# Side-chain replacements in a minibinder against a hemerythrin-like protein

A tryptophan is the most distinctive residue of the binding site on this hemerythrin-like domain-containing protein. It lies on a helical surface where nonpolar side chains are bordered by charged ones, many of them glutamates. The binder is a helical protein of 66 residues.

Target sequence: MDGIVLLKDDHKTVEKLFKQFEKAGDTAHTEKRKIADQVIQELTTHTWIEEKVFYPAAREAAPDTKDHVLESIEEHHVVLWMLSELKNLDPADERFDAKMTVLIENVRHHVEEEEKEWFPEVRKAMGRNRLTELGEQMEEAKKKAPHDPLAVPSADE

Starting binder sequence: MSPLDKLIDRLAEAIKALKNEGEESPLEELLEAAERFAREQPDAFKRTAGRIFYRVFRAMLRRARS

Folding the sequences together gives this model.
């Protein structure tokens, strides 16, 4: 699987979860807890493979986009912090929905910028064979992804 | 309570005001607060968090007005 296609598939999985969360009733706390836990796992794995595999390769292949990668890593740190906080927060707490709102809006913005602006530049710089190799490497890296958001490298910084 | 926690508490209140009364001004005030928070922090994590919150609150406000 092409590495950009793999990342886009992750984005679709997360967006489906976001829509499920937004459709849940205000007091559907058990359902919200379940959806949030799935979001936490998906985003923890997604940021892990990006930081371990995709971002280093993209930075090397498309150095003109280096500032995007550096900014994304800093944004990952904030996202991972929010995931950790949500992991331990009661879904009945008013702050739970507020934090999920921030997370959802931020991730949607990040996804749009990656898919619309950055991925086309990376695909142009790498070509199909390199992207297929990265896709295989990211599939392997998913098997080693941490469960704890704070174990992703940018969260440690 | 951390400054980031304070922004989240205010967001929870701003969401209620918008939902229950159609009031946008709490979210407008929060947008300004996030911009100031990002500008004033010596810490990179907090500056980045503030920029994210600013962008998010602006998007929420635009959505409420459309």

Every structure and outcome here is computed, and none is measured in a laboratory.

The binder initially meets the target through helices 1 and 3, whose Leu4 and Phe45 both rest against the target's Trp81. Each mutant is made from, and compared with, the best design so far.

## L4M, A12M and V56T

The binder's Leu4 and Ala12, in helix 1, touch the target's Trp81 and Glu94, respectively, while Val56 in helix 3 lies against target Val102, Glu105 and Asn106. Replacing all three is expected to reduce affinity sharply. The mutant finds no reliable placement, and this result alone cannot single out a cause.

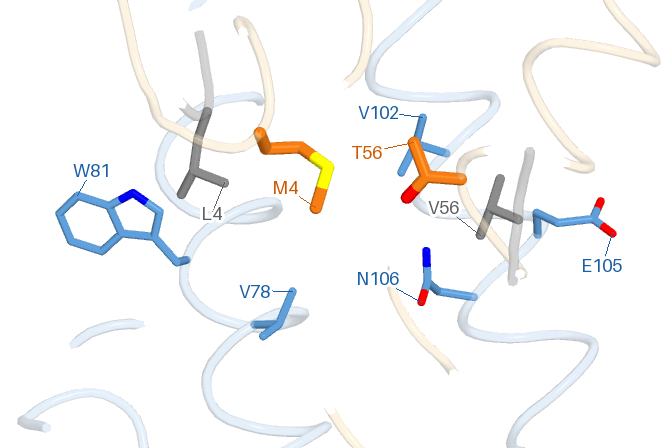
V56T and L4M near target Trp81, Val102, Glu105 and Asn106, with old side chains gray, new ones orange and target residues blue. In every panel, a dashed line is a polar contact in that particular model; a bond that most other predictions lack is treated as absent in the text.

## A12M

Here only the binder's Ala12, beside target Glu94, is replaced. The change is predicted to be severely damaging, leaving no dependable binding arrangement. Methionine probably needs more room than this position offers, and it could account for the preceding result by itself.

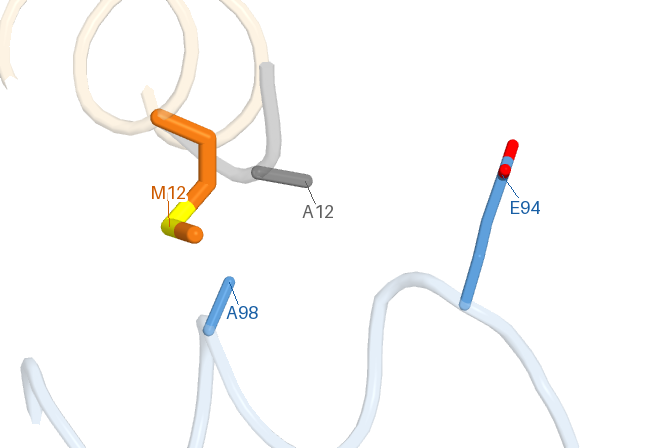
A12M beside target Glu94 and Ala98.

## K16R

Lys16 in binder helix 1 forms a salt bridge with target Glu94. Arginine is predicted to be tolerated, with no clear gain. It keeps the positive charge and the same bridge, so the two residues appear interchangeable. The starting design stays in place.

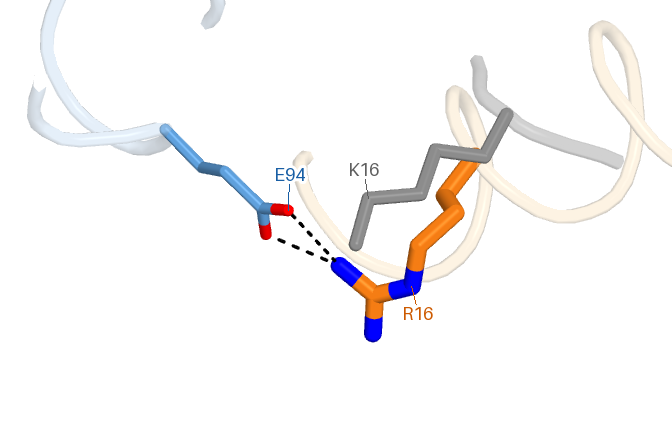
K16R with target Glu94.

## I15L

The binder's Ile15, also in helix 1, only grazes target Ala98 and Thr101. The leucine mutant is a far poorer predicted binder, and its position on the target is uncertain. Leucine has the same size but branches farther from the backbone. Shape may therefore matter, although such light contacts do not explain so large a loss.

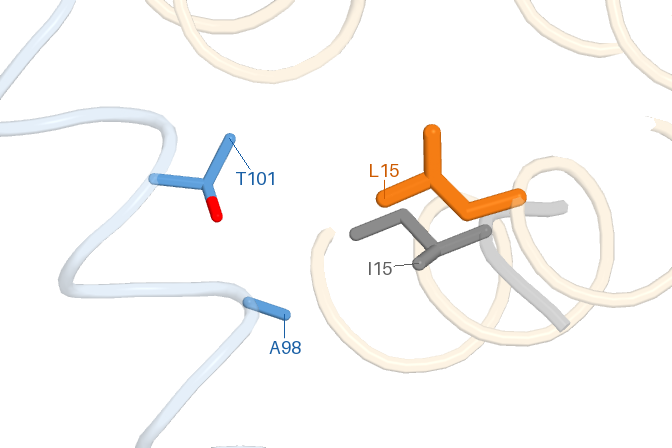
I15L laid onto the earlier design's pose, near target Ala98 and Thr101.

## L4F

The binder's Leu4 rests against target Trp81. Phenylalanine in its place is computed to be unfavorable and makes no persistent contact with the target. Aromatic rings can stack well, but this larger, stiffer side chain apparently cannot settle where leucine does.

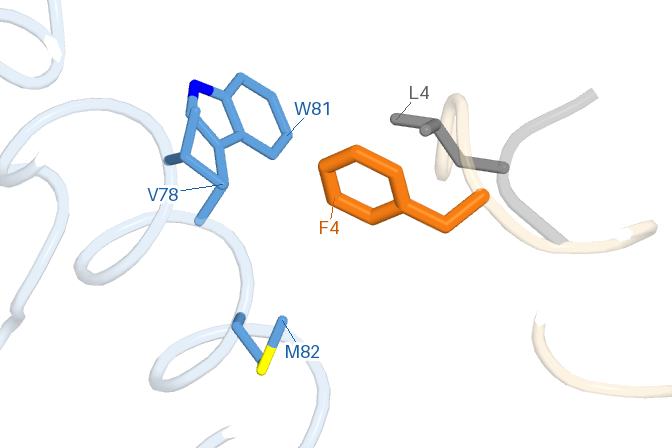
L4F near target Val78, Trp81 and Met82.

## F53R

Phe53 in binder helix 3 contacts target Val102. Arginine here is expected to reduce affinity greatly, and no convincing complex emerges. The likely cost is placing a charge against a nonpolar surface while removing the ring that covers it.

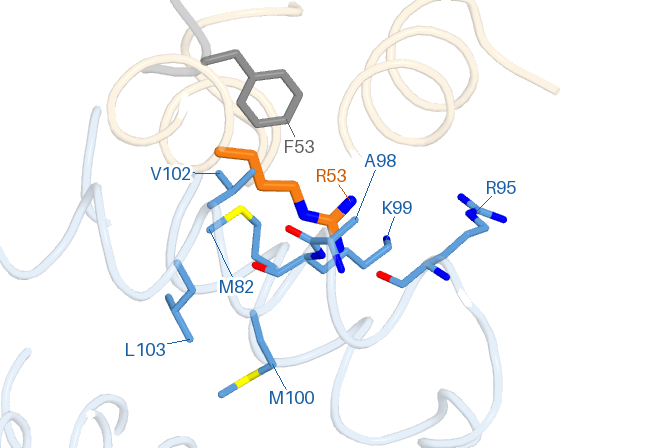
F53R laid onto the earlier design's pose, near target Met82, Ala98, Lys99 and Val102.

## L4A, D5S and R63F

In the binder, Leu4 touches target Trp81, Asp5 sits near the like-charged Glu85, and Arg63 in helix 3 pairs with Glu105. The triple replacement is predicted to be highly damaging, with no well-defined docking position. Any relief of repulsion at position 5 may be outweighed by losing nonpolar bulk and a salt bridge, but the effects cannot be separated.

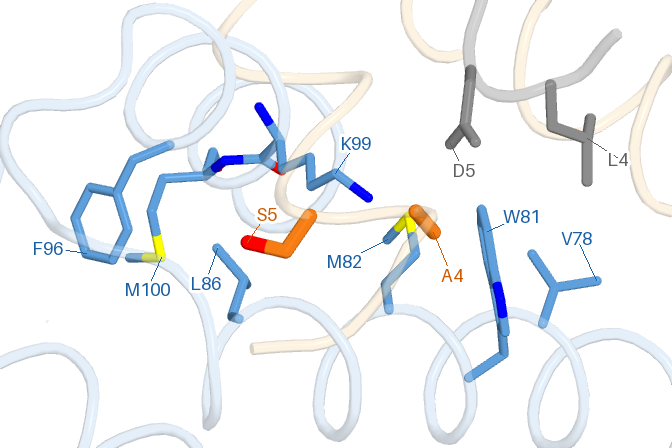
D5S and L4A laid onto the earlier design's pose, near target Trp81, Met82 and Lys99.

## L4N, D5G and I52R

This mutant again alters the binder's Leu4 and Asp5, together with Ile52, which lies against target Glu75, Val78 and Asn106 from helix 3. It is a much poorer predicted binder and cannot be placed with confidence. Two nonpolar contact residues become polar or charged, and glycine tends to loosen a helix, so any of the three could contribute.

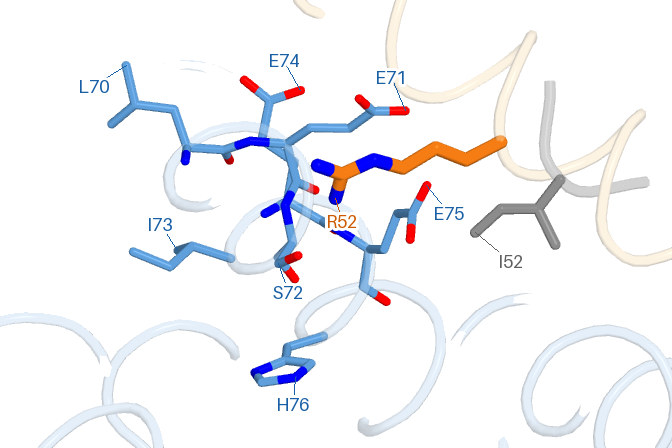
I52R laid onto the earlier design's pose, near target Glu71, Glu74 and Glu75.

## D5E

The binder's Asp5 lies close to target Glu85, another acid. Lengthening it to glutamate is computed to be neutral. The like charges remain neighbors, which fits the lack of change, and the replacement is not kept.

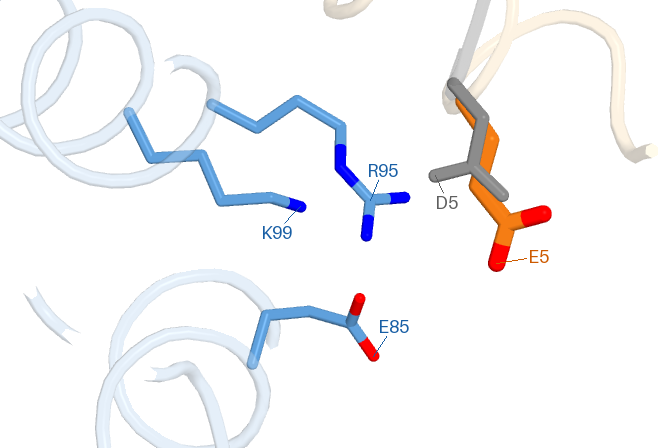
D5E with target Glu85, Arg95 and Lys99.

## K46Y

Lys46 in binder helix 3 has no lasting contact with the target. Tyrosine is expected to enhance affinity, and this mutant becomes the best design so far. Tyr46 makes no lasting contact either, so the interface does not explain the gain.

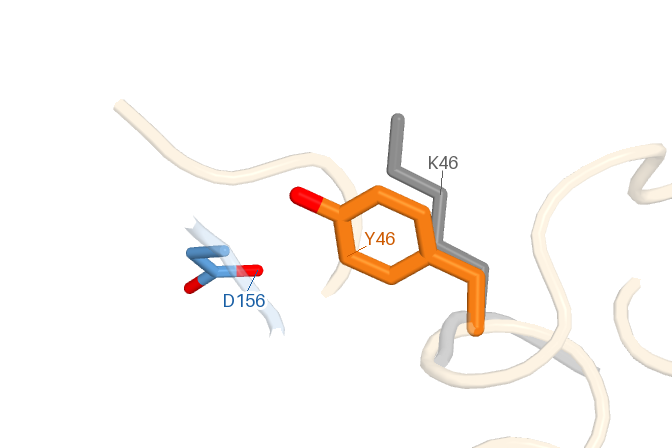
K46Y with target Asp156.

## L11V, Y46S and I52T

The binder's Leu11, in helix 1, touches target Ala98, Tyr46 has no regular partner, and Ile52 meets Glu75, Val78 and Asn106. Shrinking all three is computed to be strongly unfavorable.

Val11 reaches target Ala98 and Val102, Ser46 remains unengaged, and Thr52 keeps Val78 and Asn106 but loses Glu75. Elsewhere, binder Ile15 gains target Thr101 while Ile8 leaves Arg95. Reduced nonpolar bulk and removal of the helpful tyrosine are both plausible causes.

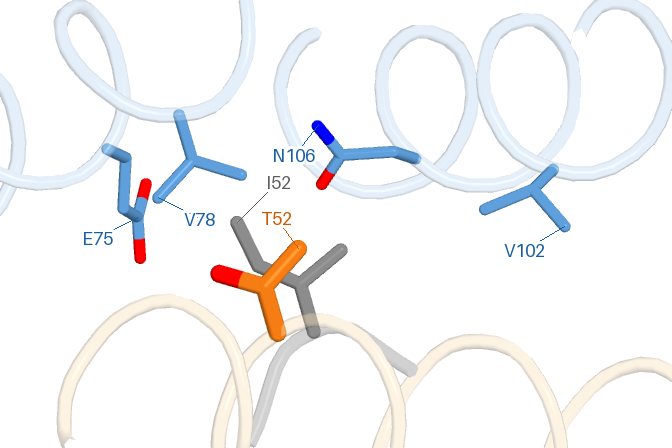
I52T with target Glu75, Val78, Val102 and Asn106.

## I15M

In the design carrying K46Y, binder Ile15 rests on target Ala98. Methionine is predicted to be advantageous and is carried forward. It retains Ala98 and also reaches the target's Asp97. Given the leucine result, the benefit probably comes from a longer, unbranched, flexible chain rather than from hydrophobicity alone.

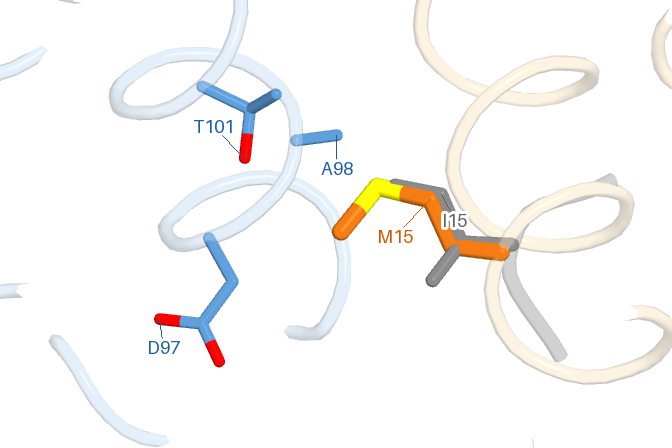
I15M with target Asp97, Ala98 and Thr101.

## R55D

Arg55 in binder helix 3 forms a salt bridge with target Glu75, hydrogen-bonds to Asn106 and His109, and lies against that histidine. Aspartate gives a poorer predicted binder and sustains none of these contacts. It is probably too short to reach, and it brings a negative charge to an acidic region.

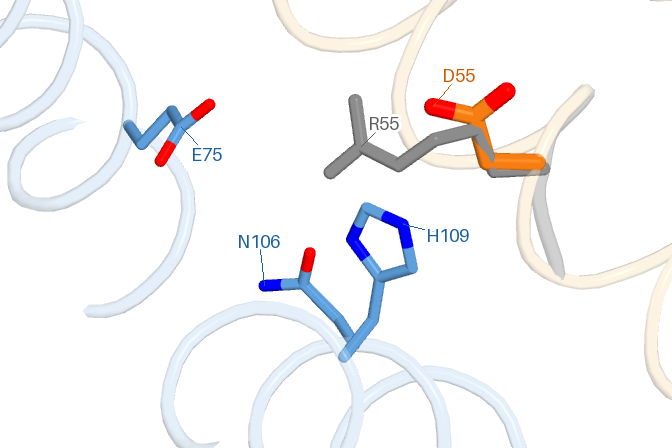
R55D with target Glu75, Asn106 and His109.

## R55Q, V56H and F57V

These replacements all fall in binder helix 3. Arg55 engages target Glu75, Asn106 and His109, Val56 contacts Val102, Glu105 and Asn106, and Phe57 just brushes Val102. The combination is expected to reduce affinity steeply and yields no trustworthy pose. Loss of the salt bridge, crowding by histidine and removal of an aromatic ring may each play a part.

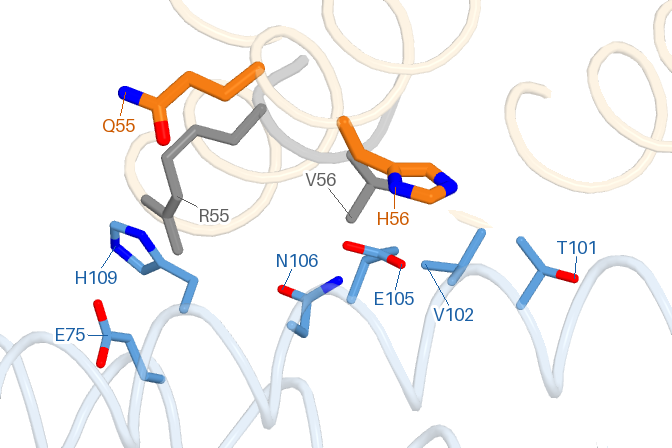
V56H and R55Q near target Glu75, Val102, Glu105, Asn106 and His109.

## V56T, M60S and R63Q

Along binder helix 3, Val56 touches target Val102, Glu105 and Asn106, Met60 touches Thr101, and Arg63 pairs with Glu105. Together the replacements are computed to be favorable, and all three join K46Y and I15M in the best design so far.

The binder shifts on the target. Thr56 stays against Glu105 and Asn106 and hydrogen-bonds to the latter, Ser60 hydrogen-bonds to Glu105, and Gln63 only skims Glu112. In helix 1, Met1 gains target Arg95, Asp5 forms a salt bridge with it, and Ile8 moves from Arg95 to Trp81. Binder Leu11 and Ala12 give up target Ala98 and Glu94, respectively.

Small hydroxyl side chains plausibly suit this polar patch, but no single replacement can take the credit. V56T also appears in the first mutant, where A12M may mask its effect.

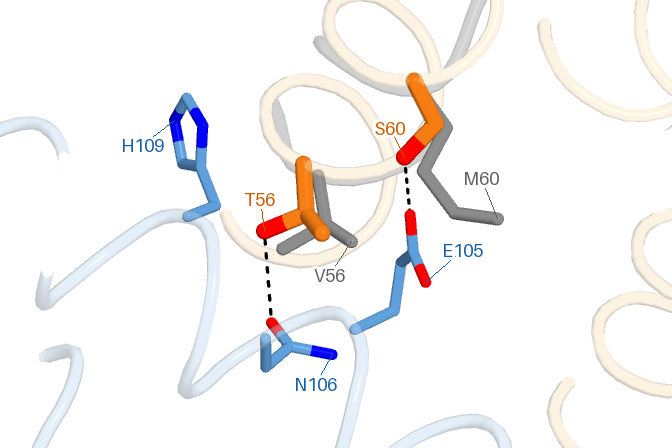
V56T and M60S near target Glu105, Asn106 and His109, with the old binder laid onto the new pose.

## A12M in the shifted pose

The binder's Ala12 now sits against target Ala98 and Thr101. Methionine is again predicted to be severely damaging. The binder moves, and Met12 meets target Glu94 and Arg95 instead. Binder Ile8 returns from Trp81 to Arg95, and Met15 and Lys19 both lose target Glu105, although Thr48 gains Glu75 and Val78. The longer side chain seems to prevent helix 1 from lying close to the target.

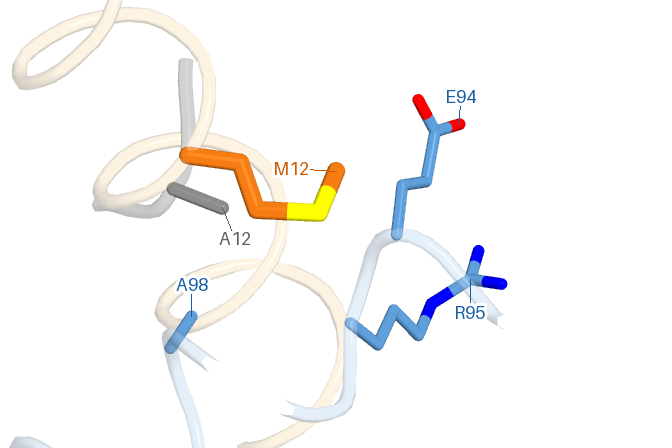
A12M near target Glu94, Arg95 and Ala98, with the old binder laid onto the new pose.

## L4M

The binder's Leu4 still rests against target Trp81. Methionine, now tested alone, is expected to reduce affinity. It also touches Trp81, so the contacts offer no clear explanation. As with phenylalanine, its shape may fit less well than that of leucine.

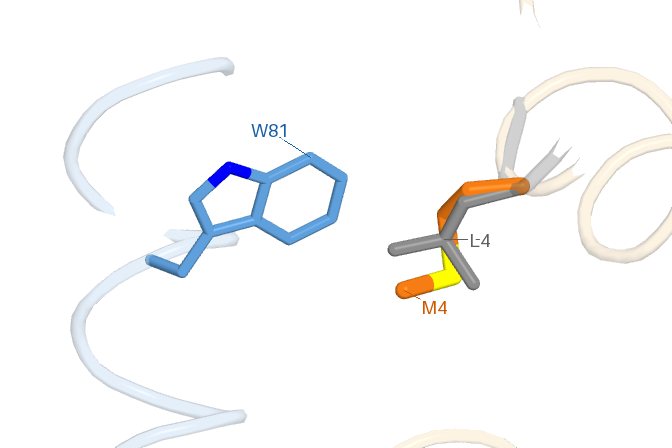
L4M with target Trp81.

## D5T

The binder's Asp5 remains near target Glu85 but now forms salt bridges with Arg95 and Lys99. The threonine mutant is a poorer predicted binder. Thr5 makes only glancing contact with Trp81, Arg95 and Lys99, suggesting that the two bridges are worth more than relief from the neighboring acid.

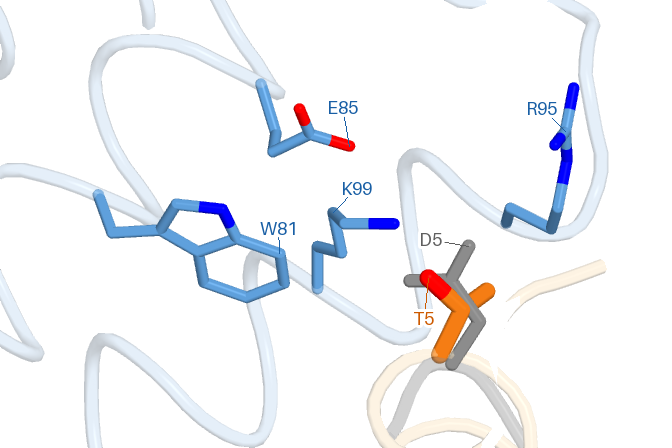
D5T with target Trp81, Glu85, Arg95 and Lys99.

## The final design

The best design overall carries I15M, K46Y, V56T, M60S and R63Q. It is a far better predicted binder than the starting design, and its interface is modelled with confidence.

Final binder sequence: MSPLDKLIDRLAEAMKALKNEGEESPLEELLEAAERFAREQPDAFYRTAGRIFYRTFRASLRQARS

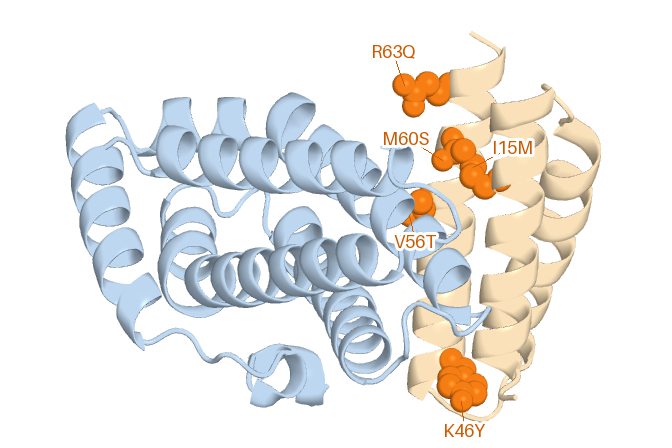
The whole final complex, with the target pale blue, the binder pale orange and the side chains that differ from the start as orange spheres.

## What the predictions favor

The predictions favor nonpolar cover for the target's Val78, Trp81, Met82 and Val102, supplied by binder Leu4, Ile8, Phe45, Ile52, Phe53 and Phe57. Leucine is the best residue tried at position 4, and position 53 prefers its aromatic ring to arginine. Position 12 favors a small side chain against target Ala98 and Thr101, while position 15 favors flexible methionine over isoleucine or leucine.

Around this center, the predictions favor complementary charges. Binder Asp5 pairs with target Arg95 and Lys99, Lys19 with Glu105, Arg51 with Glu71 and Glu74, and Arg55 with Glu71 and Glu75. Thr56 and Ser60 offer hydrogen bonds to target Asn106 and Glu105, though their support comes only as a set with Gln63. Tyr46 is favored without an evident contact.

The changes to avoid, according to these predictions, are added bulk at binder position 12, a charge at 53, an acid at 55, and loss of the acid at 5 once it bridges the target's basic residues. Smaller or more polar residues at 4 and 52 also warrant caution, although they are tested only in combinations.